The target is a site-specific integrase from Hyphomicrobiales, possibly a single domain of it: MAPERFIIAVPSEEDDPDAPLLASFSDYLHRVRGLEPNTREGVLLGGRRFLDWFRHDHPDQDLEALTAEQVLAAVEHRLSLSATSGSRTAATSHIRTFLRFLYWAGRHHQDLARIVPRTP

The starting binder is a 119-residue nanobody (VHH): QVQLQESGGGLVQAGGSLRLSCAASGIFFSDVMVAWYRQTPGKQRERIAIIGINGTYEYVDSVKGRFTISRDDAKNTMYLQMNSLIPEDTAVYYCNLRKLDEDVVLIFWGRGTQVTVSS

In silico complex, binder last:
């Protein structure tokens, strides 16, 4: 029986204002980072989860205004949901990768990836 | 060494047009993000237009419909077409490139070109 990985489909840009950003992130993972398809899928989902958290907690805030404190809160939140050391490492790696993309893409003025813990 | 050279600035009457160019050397455009910024005296540098490797683009509201960013990767050059200029567009315009090198984002700035819009 196939897993339900395709359930989170975004209908249009008008219904999901983050769809163009995530399309750009997917291109970045493929063409700039050169990541393999299965790895890209996981990293892209990690970026989606970060955005969903951010939009939920700060619905009127622009991503360019994202603060270091908010990033650390997102990391703590994601780690609280991660049961294994492997899933915690993946979660922080995915957040770092997305934040570096925002800086590379000019969507944030600081490389906030630098503040995300790498290993305990 | 990476070098960026802007050109096409100058003095223009309100309602007029200018085309800025930014030529890059020492770098290939195929995997870089490119943008135009501007700065007026006493203010922070503002990103006004950005174009990605897949051709997606964004503009700040104050220039939408008047400015068009484009890139020619074969020539390592990007452009900013500025139409319907107003005095509030007076600023130094900078081209900006961002390249990922391993885990570090390298940022390159041009020297800037002055645009002055007279009323």
């Amino acid at each position: 029986m196939a897993p339900e990985r395709f359930i989170i489909a975004v209908p249009s840009e008008e219904d999901d204002p983050d769809a163009p950003l995530l399309a750009s992130f997917s291109d970045y993972l493929h063409r700039v980072r050169g990541l393999e398809p299965n790895t890209r899928e996981g990293v892209l989902l990690g970026g989606r989860r970060f955005l969903d958290w951010f939009r939920h907690d700060h619905p009127d805030q622009d991503l360019e205004a994202l603060t270091a404190e908010q990033v650390l809160a997102a990391v703590e939140h994601r780690l609280s949901l991660s049961a294994t050391s492997g899933s915690r490492t993946a979660a922080t790696s995915h957040i770092r990768t997305f934040l570096r993309f925002l800086y590379w893409a000019g969507r944030h003025h600081q490389d906030l990836a630098r503040i995300v813990p790498r290993t305990p | 060494q990476v070098q960026l050279q802007e050109s096409g600035g100058g003095l223009v009457q309100a309602g007029g047009s200018l085309r800025l160019s930014c030529a890059a050397s020492g770098i290939f455009f195929s995997d870089v993000m490119v943008a135009w910024y501007r700065q007026t005296p006493g203010k922070q540098r503002e990103r006004i237009a950005i174009i990605g490797i897949n051709g997606t683009y964004e503009y700040v509201d104050s220039v939408k419909g008047r400015f068009t960013i484009s890139r020619d990767d074969a020539k390592n050059t990007m452009y900013l077409q500025m139409n319907s200029l107003i005095p509030e567009d007076t600023a130094v315009y900078y081209c900006n490139l961002r390249k990922l090198d391993e885990d570090v984002v390298l940022i390159f700035w041009g020297r800037g070109t002055q645009v002055t819009v007279s009323s």

The site on the target combines helical residues (Asp27, Tyr28, Arg31, Val32, Arg33, Glu64, Arg100, Tyr103, Trp104 and Ala105) with the loop residues Gly106, Arg107 and His108. The nanobody meets it with its three binding loops, CDR1, CDR2 and CDR3, and with framework Arg47. Numbering runs sequentially along each chain rather than following an antibody scheme.

All structures here are computed, and each effect comes from comparing predicted interfaces, not from measurement. Every step mutates the working design, meaning the best one so far, and is judged against it.

## Position 58

What happens on changing the binder's glutamate 58 to glutamine? Predicted binding is about the same, and Glu58 stays. This CDR2 residue forms a salt bridge with target Arg107, whereas glutamine hydrogen-bonds to that arginine and lies against it. A neutral polar partner apparently serves about as well as a charged one.

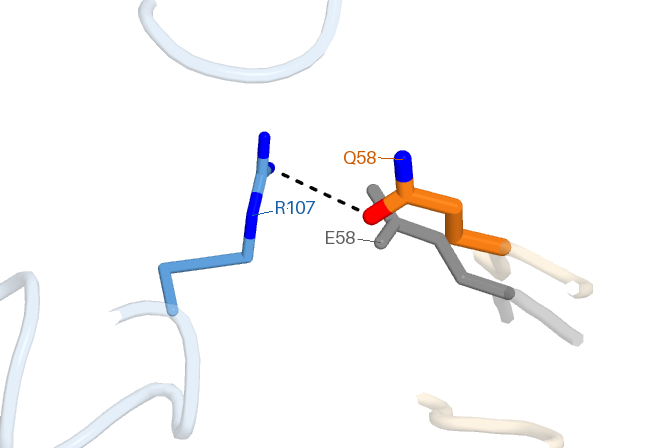
Glutamate 58 to glutamine beside target Arg107, with the old side chain gray, the new one orange and target residues blue. In every panel, a dashed line is a polar contact in that particular model; the discussion ignores those that don't recur across predictions.

## Position 103

What comes of mutating aspartate 103 to leucine in CDR3? The mutation makes no real difference to predicted binding and is not kept. Both residues hydrogen-bond to target Arg100 through the backbone, which needs no particular side chain. Leucine adds contact with target Arg33, to no evident benefit.

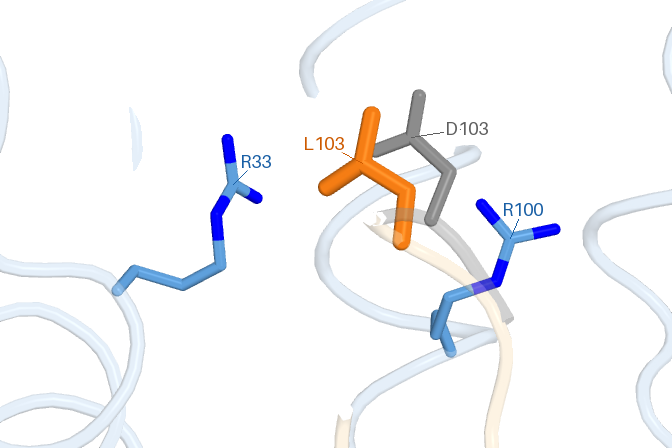
Aspartate 103 to leucine, with target Arg33 and Arg100.

## Position 103 again

And aspartate 103 to glutamate? Predicted binding is stronger, and Glu103 enters the working design. The backbone hydrogen bond remains, while the side chain now forms salt bridges with target Arg33 and Arg100. Glutamate's extra methylene probably supplies the reach that aspartate lacks, along with the charge that leucine lacks.

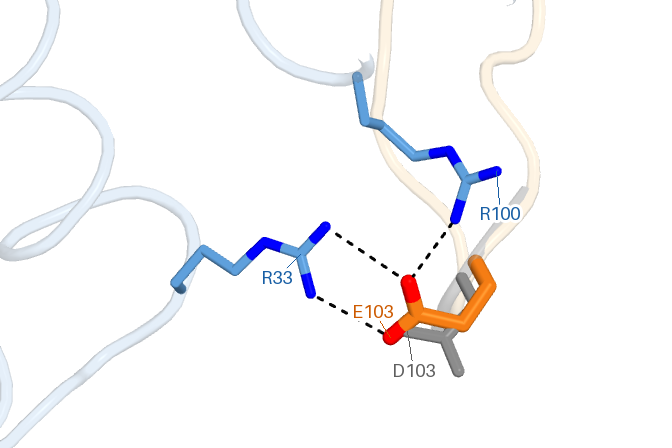
Aspartate 103 to glutamate, with target Arg33 and Arg100.

## Positions 98 and 104

How does the binder respond to arginine 98 to lysine together with valine 104 to tyrosine? Predicted binding is far weaker, so both are dropped. In CDR3, Arg98 hydrogen-bonds to the backbone of target Tyr103, uses its own backbone to bond with Trp104, and rests against Trp104 and Gly106. Binder Val104 only grazes target Arg114. The variant cannot be placed reliably, and either mutation could be responsible.

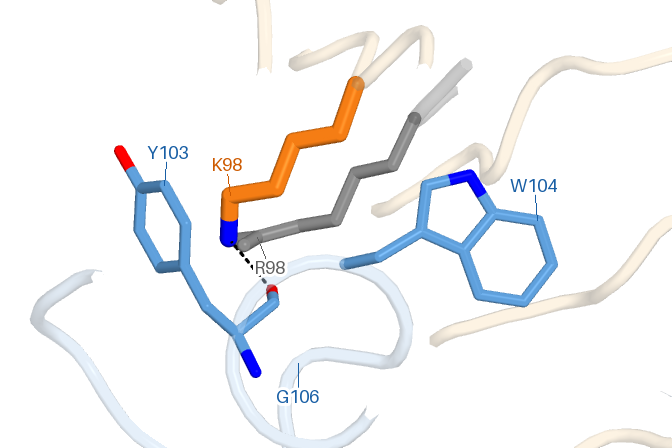
Arginine 98 to lysine, with target Tyr103, Trp104 and Gly106.

## Positions 98 and 103

What about arginine 98 to isoleucine with glutamate 103 to aspartate? The pair gives much weaker predicted binding and no dependable pose, and is discarded. Aspartate merely restores the starting residue, which docks without Glu103's salt bridges, so isoleucine is the likelier cause. It cannot reproduce Arg98's side-chain hydrogen bond.

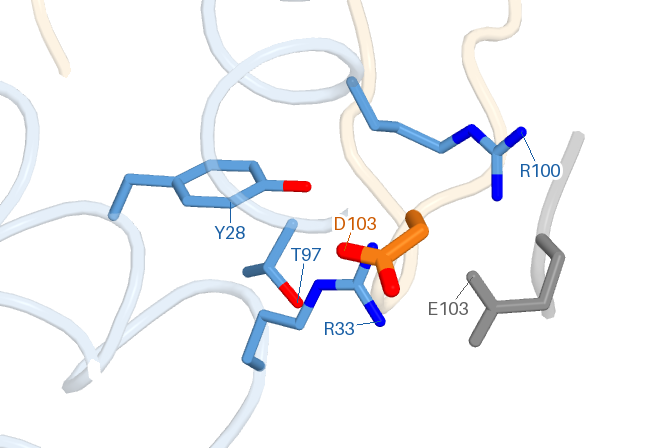
Glutamate 103 to aspartate, with the variant laid onto the earlier design's pose, near target Tyr28, Arg33, Thr97 and Arg100.

## Position 53

What is the effect of isoleucine 53 to arginine in CDR2? Predicted binding is weaker, and Ile53 remains. Isoleucine sits against target Arg31, but the new arginine makes no lasting contact with the target. Repulsion between the positive charges may turn it away.

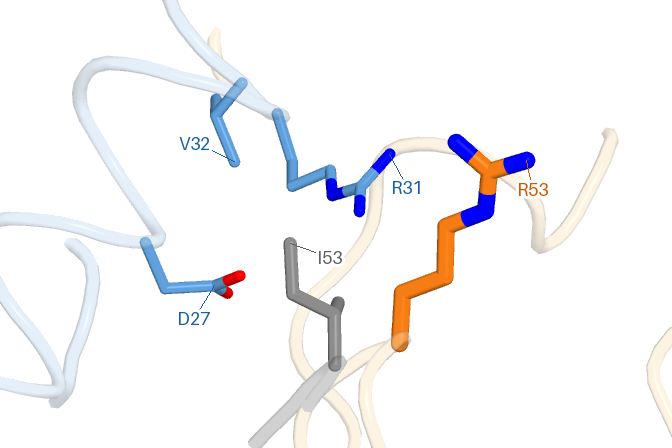
Isoleucine 53 to arginine, with target Asp27, Arg31 and Val32.

## Position 100

How does leucine 100 to arginine fare? It leaves predicted binding far weaker and is not adopted. This CDR3 leucine nestles among target Tyr28, Val32, Arg33 and Arg100, whereas the variant has no trustworthy placement. A long, positive side chain probably fits poorly in a partly nonpolar patch already bordered by arginines.

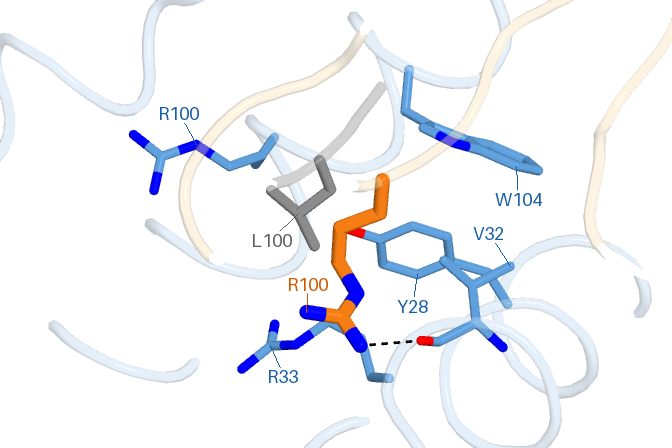
Leucine 100 to arginine, with target Tyr28, Val32, Arg33, Arg100 and Trp104.

## Position 98

What follows from arginine 98 to tyrosine on its own? Much weaker binding is predicted, with no settled pose, so Arg98 stays. Here the loss belongs to position 98 alone. A rigid ring seemingly cannot replace a flexible side chain that both lies along target Trp104 and hydrogen-bonds to the backbone of Tyr103.

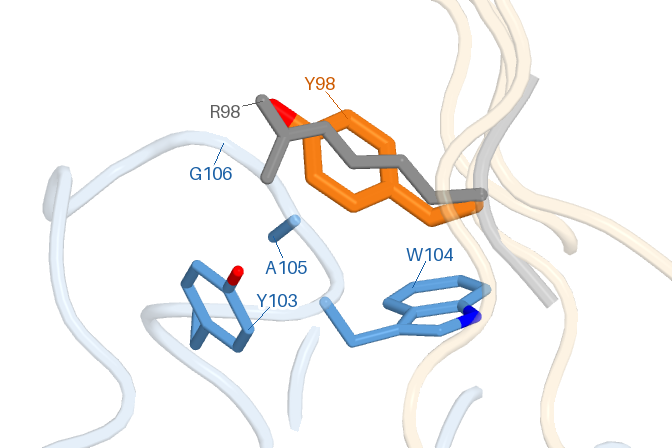
Arginine 98 to tyrosine, with the variant laid onto the earlier design's pose, near target Tyr103, Trp104, Ala105 and Gly106.

## Positions 99 and 100

What if lysine 99 to serine accompanies leucine 100 to arginine? Predicted binding is again far weaker, and neither is kept. Binder Lys99, in CDR3, only brushes target Trp104, while Leu100 fills the patch by Tyr28 and Val32. The variant's placement is uncertain, as with arginine alone, so serine offers no rescue and its own effect is unknown.

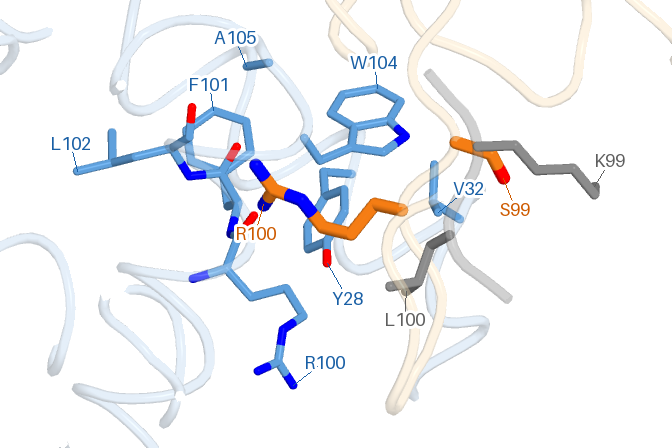
Leucine 100 to arginine and lysine 99 to serine, with the variant laid onto the earlier design's pose, near target Tyr28, Val32, Arg100, Phe101, Leu102, Trp104 and Ala105.

## Position 100 again

Where does leucine 100 to proline lead? To far weaker predicted binding, without a reliable pose, so leucine is retained. Proline is nonpolar but probably too short to match leucine's contacts with target Tyr28, Val32 and the nearby arginines, and it may distort CDR3. Together with the arginine result, this suggests that shape matters here as well as charge.

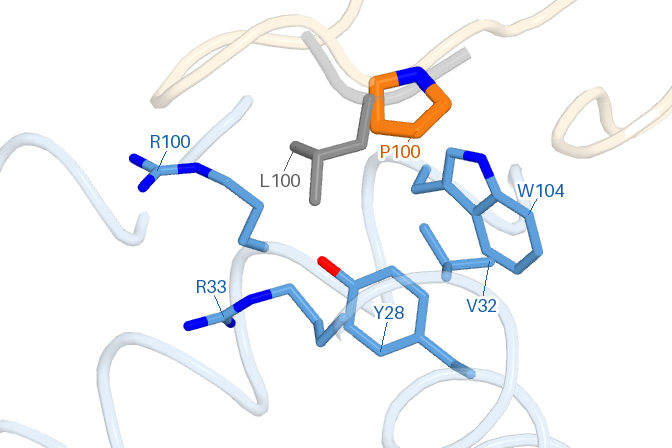
Leucine 100 to proline, with target Tyr28, Val32, Arg33, Arg100 and Trp104.

## Position 105

What does valine 105 to asparagine do? Predicted binding becomes much weaker, and the mutation is dropped. This CDR3 valine fits against target Arg100, Tyr103 and Trp104, while the variant finds no convincing position. Asparagine is similar in size, but its polar amide is probably a poor match for that largely aromatic surface.

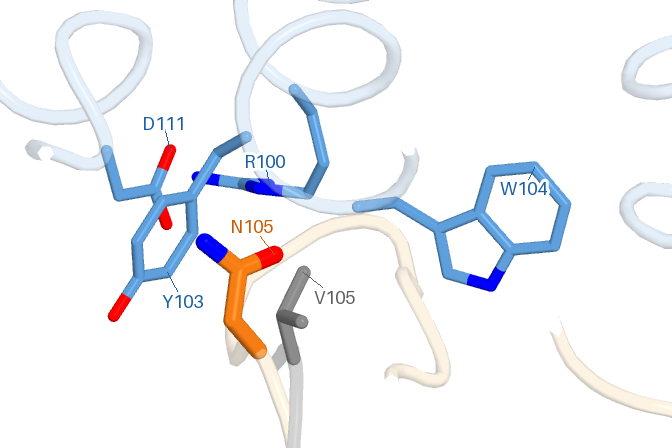
Valine 105 to asparagine, with the variant laid onto the earlier design's pose, near target Arg100, Tyr103, Trp104 and Asp111.

## Position 105 again

And valine 105 to proline? Here too predicted binding is far weaker and the pose unresolved, so Val105 stays. Being nonpolar is apparently not enough. Valine's branched shape may be what suits target Tyr103 and Trp104, and proline also restricts the backbone and removes its amide hydrogen.

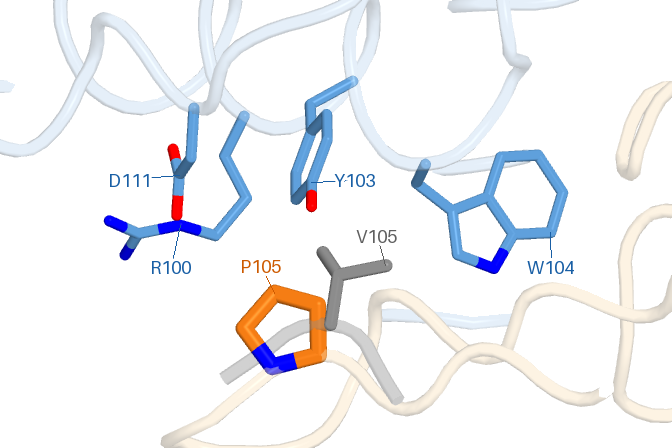
Valine 105 to proline, with the variant laid onto the earlier design's pose, near target Arg100, Tyr103, Trp104 and Asp111.

## Positions 31 and 103

What results from aspartate 31 to isoleucine plus glutamate 103 to aspartate? Predicted binding is weaker, and the working design stands. In CDR1, either residue at 31 only skims target Arg31, Val32 and Trp104. Binder Ile53 gains a backbone hydrogen bond to target Arg31, but Asp103 gives up the salt bridges with Arg33 and Arg100. That reversal of the earlier gain plausibly explains the decline.

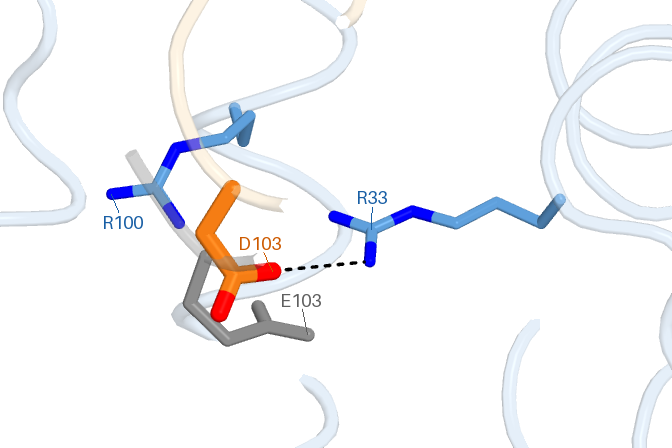
Glutamate 103 to aspartate, with target Arg33 and Arg100.

## Position 53 again

How does isoleucine 53 to leucine compare? Stronger binding is predicted, and Leu53 joins Glu103 in the working design. Both isomers lie against target Arg31, so local contacts do not explain the gain. Elsewhere, binder Arg47 recovers a salt bridge with target Glu64, present at the start but since lost, perhaps because the nanobody sits slightly differently.

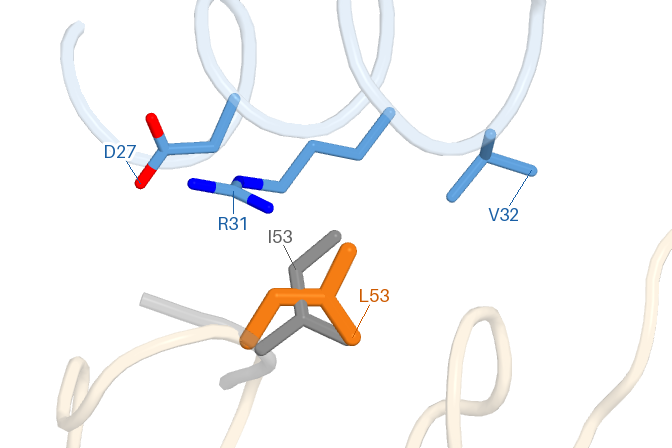
Isoleucine 53 to leucine, with target Asp27, Arg31 and Val32.

## Position 52

What happens with glycine 52 to aspartate in CDR2? Predicted binding turns weaker, so glycine is kept. Gly52 has no consistent target contact, and aspartate makes only a glancing one with target Ser24, while the salt bridge from binder Arg47 to target Glu64 disappears. Added bulk, or a negative charge near target Asp27, may shift the binder.

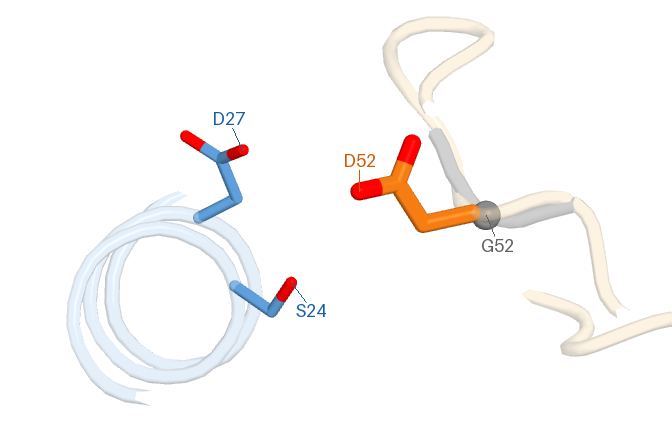
Glycine 52 to aspartate, with target Ser24 and Asp27.

## Positions 33 and 59

What about methionine 33 to alanine along with tyrosine 59 to arginine? Predicted binding is far stronger, and both are carried forward. In CDR1, alanine touches target Trp104 and Ala105 just as methionine does, while neither residue at CDR2 position 59 steadily meets the target. Binder Ile50 newly contacts target Arg107. A smaller residue at 33 might allow a closer approach, but the two mutations' contributions cannot be separated.

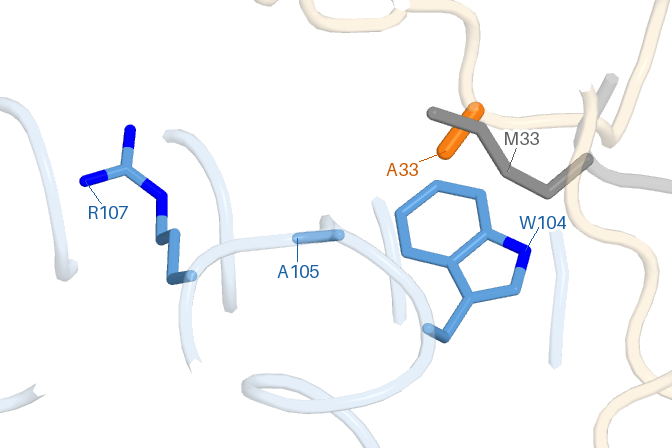
Methionine 33 to alanine, with target Trp104, Ala105 and Arg107.

## Position 99

What does lysine 99 to tyrosine bring? It brings weaker predicted binding, and Lys99 remains. Either side chain makes only marginal contact with target Trp104, so the ring gains no real aromatic packing. The contacts leave the decline unexplained.

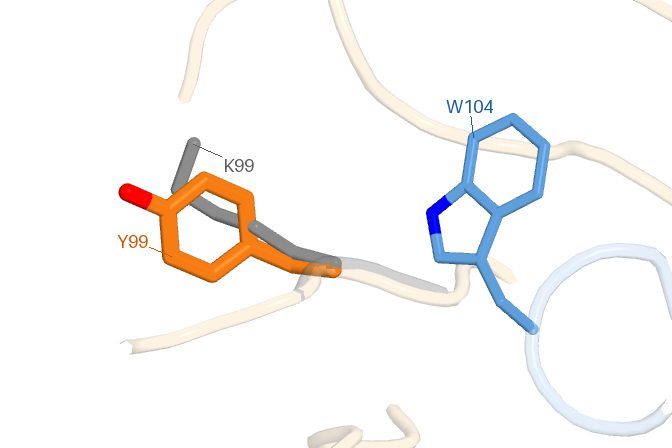
Lysine 99 to tyrosine, with target Trp104.

## Positions 54 and 99

How does the design take asparagine 54 to methionine with lysine 99 to aspartate? Predicted binding is much weaker, and both are set aside. In CDR2, Asn54 lies against target Asp27 and hydrogen-bonds to it, a bond methionine's side chain cannot donate. Aspartate reverses the charge at 99, on the fringe of target Trp104. The variant has no credible pose, and neither mutation can be singled out.

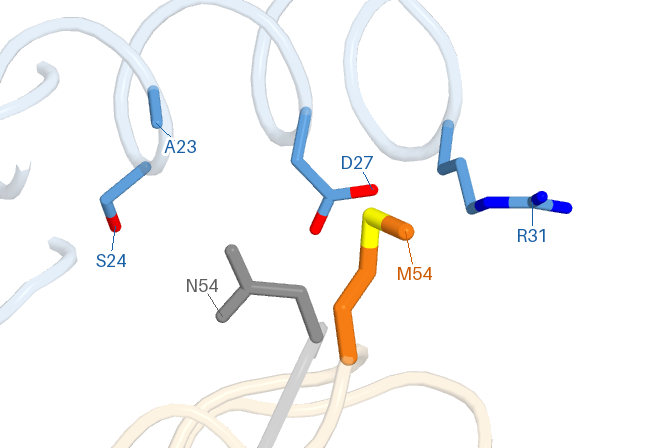
Asparagine 54 to methionine, with target Ala23, Ser24, Asp27 and Arg31.

## The resulting design

Which design is best overall? It carries methionine 33 to alanine, isoleucine 53 to leucine, tyrosine 59 to arginine and aspartate 103 to glutamate. Its interface is confidently modelled, and its predicted binding is far stronger than that of the starting nanobody.

Its sequence is: QVQLQESGGGLVQAGGSLRLSCAASGIFFSDVAVAWYRQTPGKQRERIAIIGLNGTYERVDSVKGRFTISRDDAKNTMYLQMNSLIPEDTAVYYCNLRKLDEEVVLIFWGRGTQVTVSS

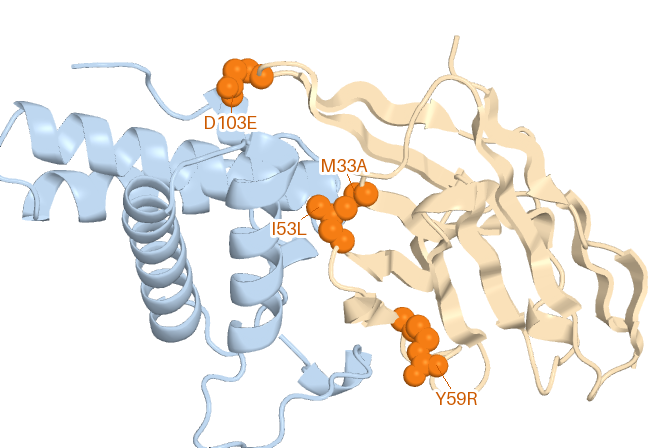
The whole final complex, with the target pale blue, the binder pale orange and the side chains that differ from the start as orange spheres.

What does this target want from a binder? The predictions favor a CDR3 with arginine at 98 to bond to the backbone of target Tyr103, leucine at 100 against Tyr28 and Val32, and valine at 105 against Tyr103 and Trp104. Binder Ile107 adds contact with target Tyr103. At binder position 103 they favor an acid long enough to reach target Arg33 and Arg100.

Around this core, they favor leucine at 53 beside target Arg31, glycine at 52, and glutamate or glutamine at 58 facing target Arg107. The modelled interface also retains binder Asn54 with target Asp27 and binder Arg47 with target Glu64. Alanine at 33 and arginine at 59 are supported only as a pair.

The predictions argue against arginine at 53 or 100, where the target is already positive, and against proline at 100 or 105, asparagine at 105, aspartate at 52 and tyrosine at 99. Every variant lacking Arg98, Leu100 or Val105 is predicted to bind far more weakly, so these are the residues to preserve first.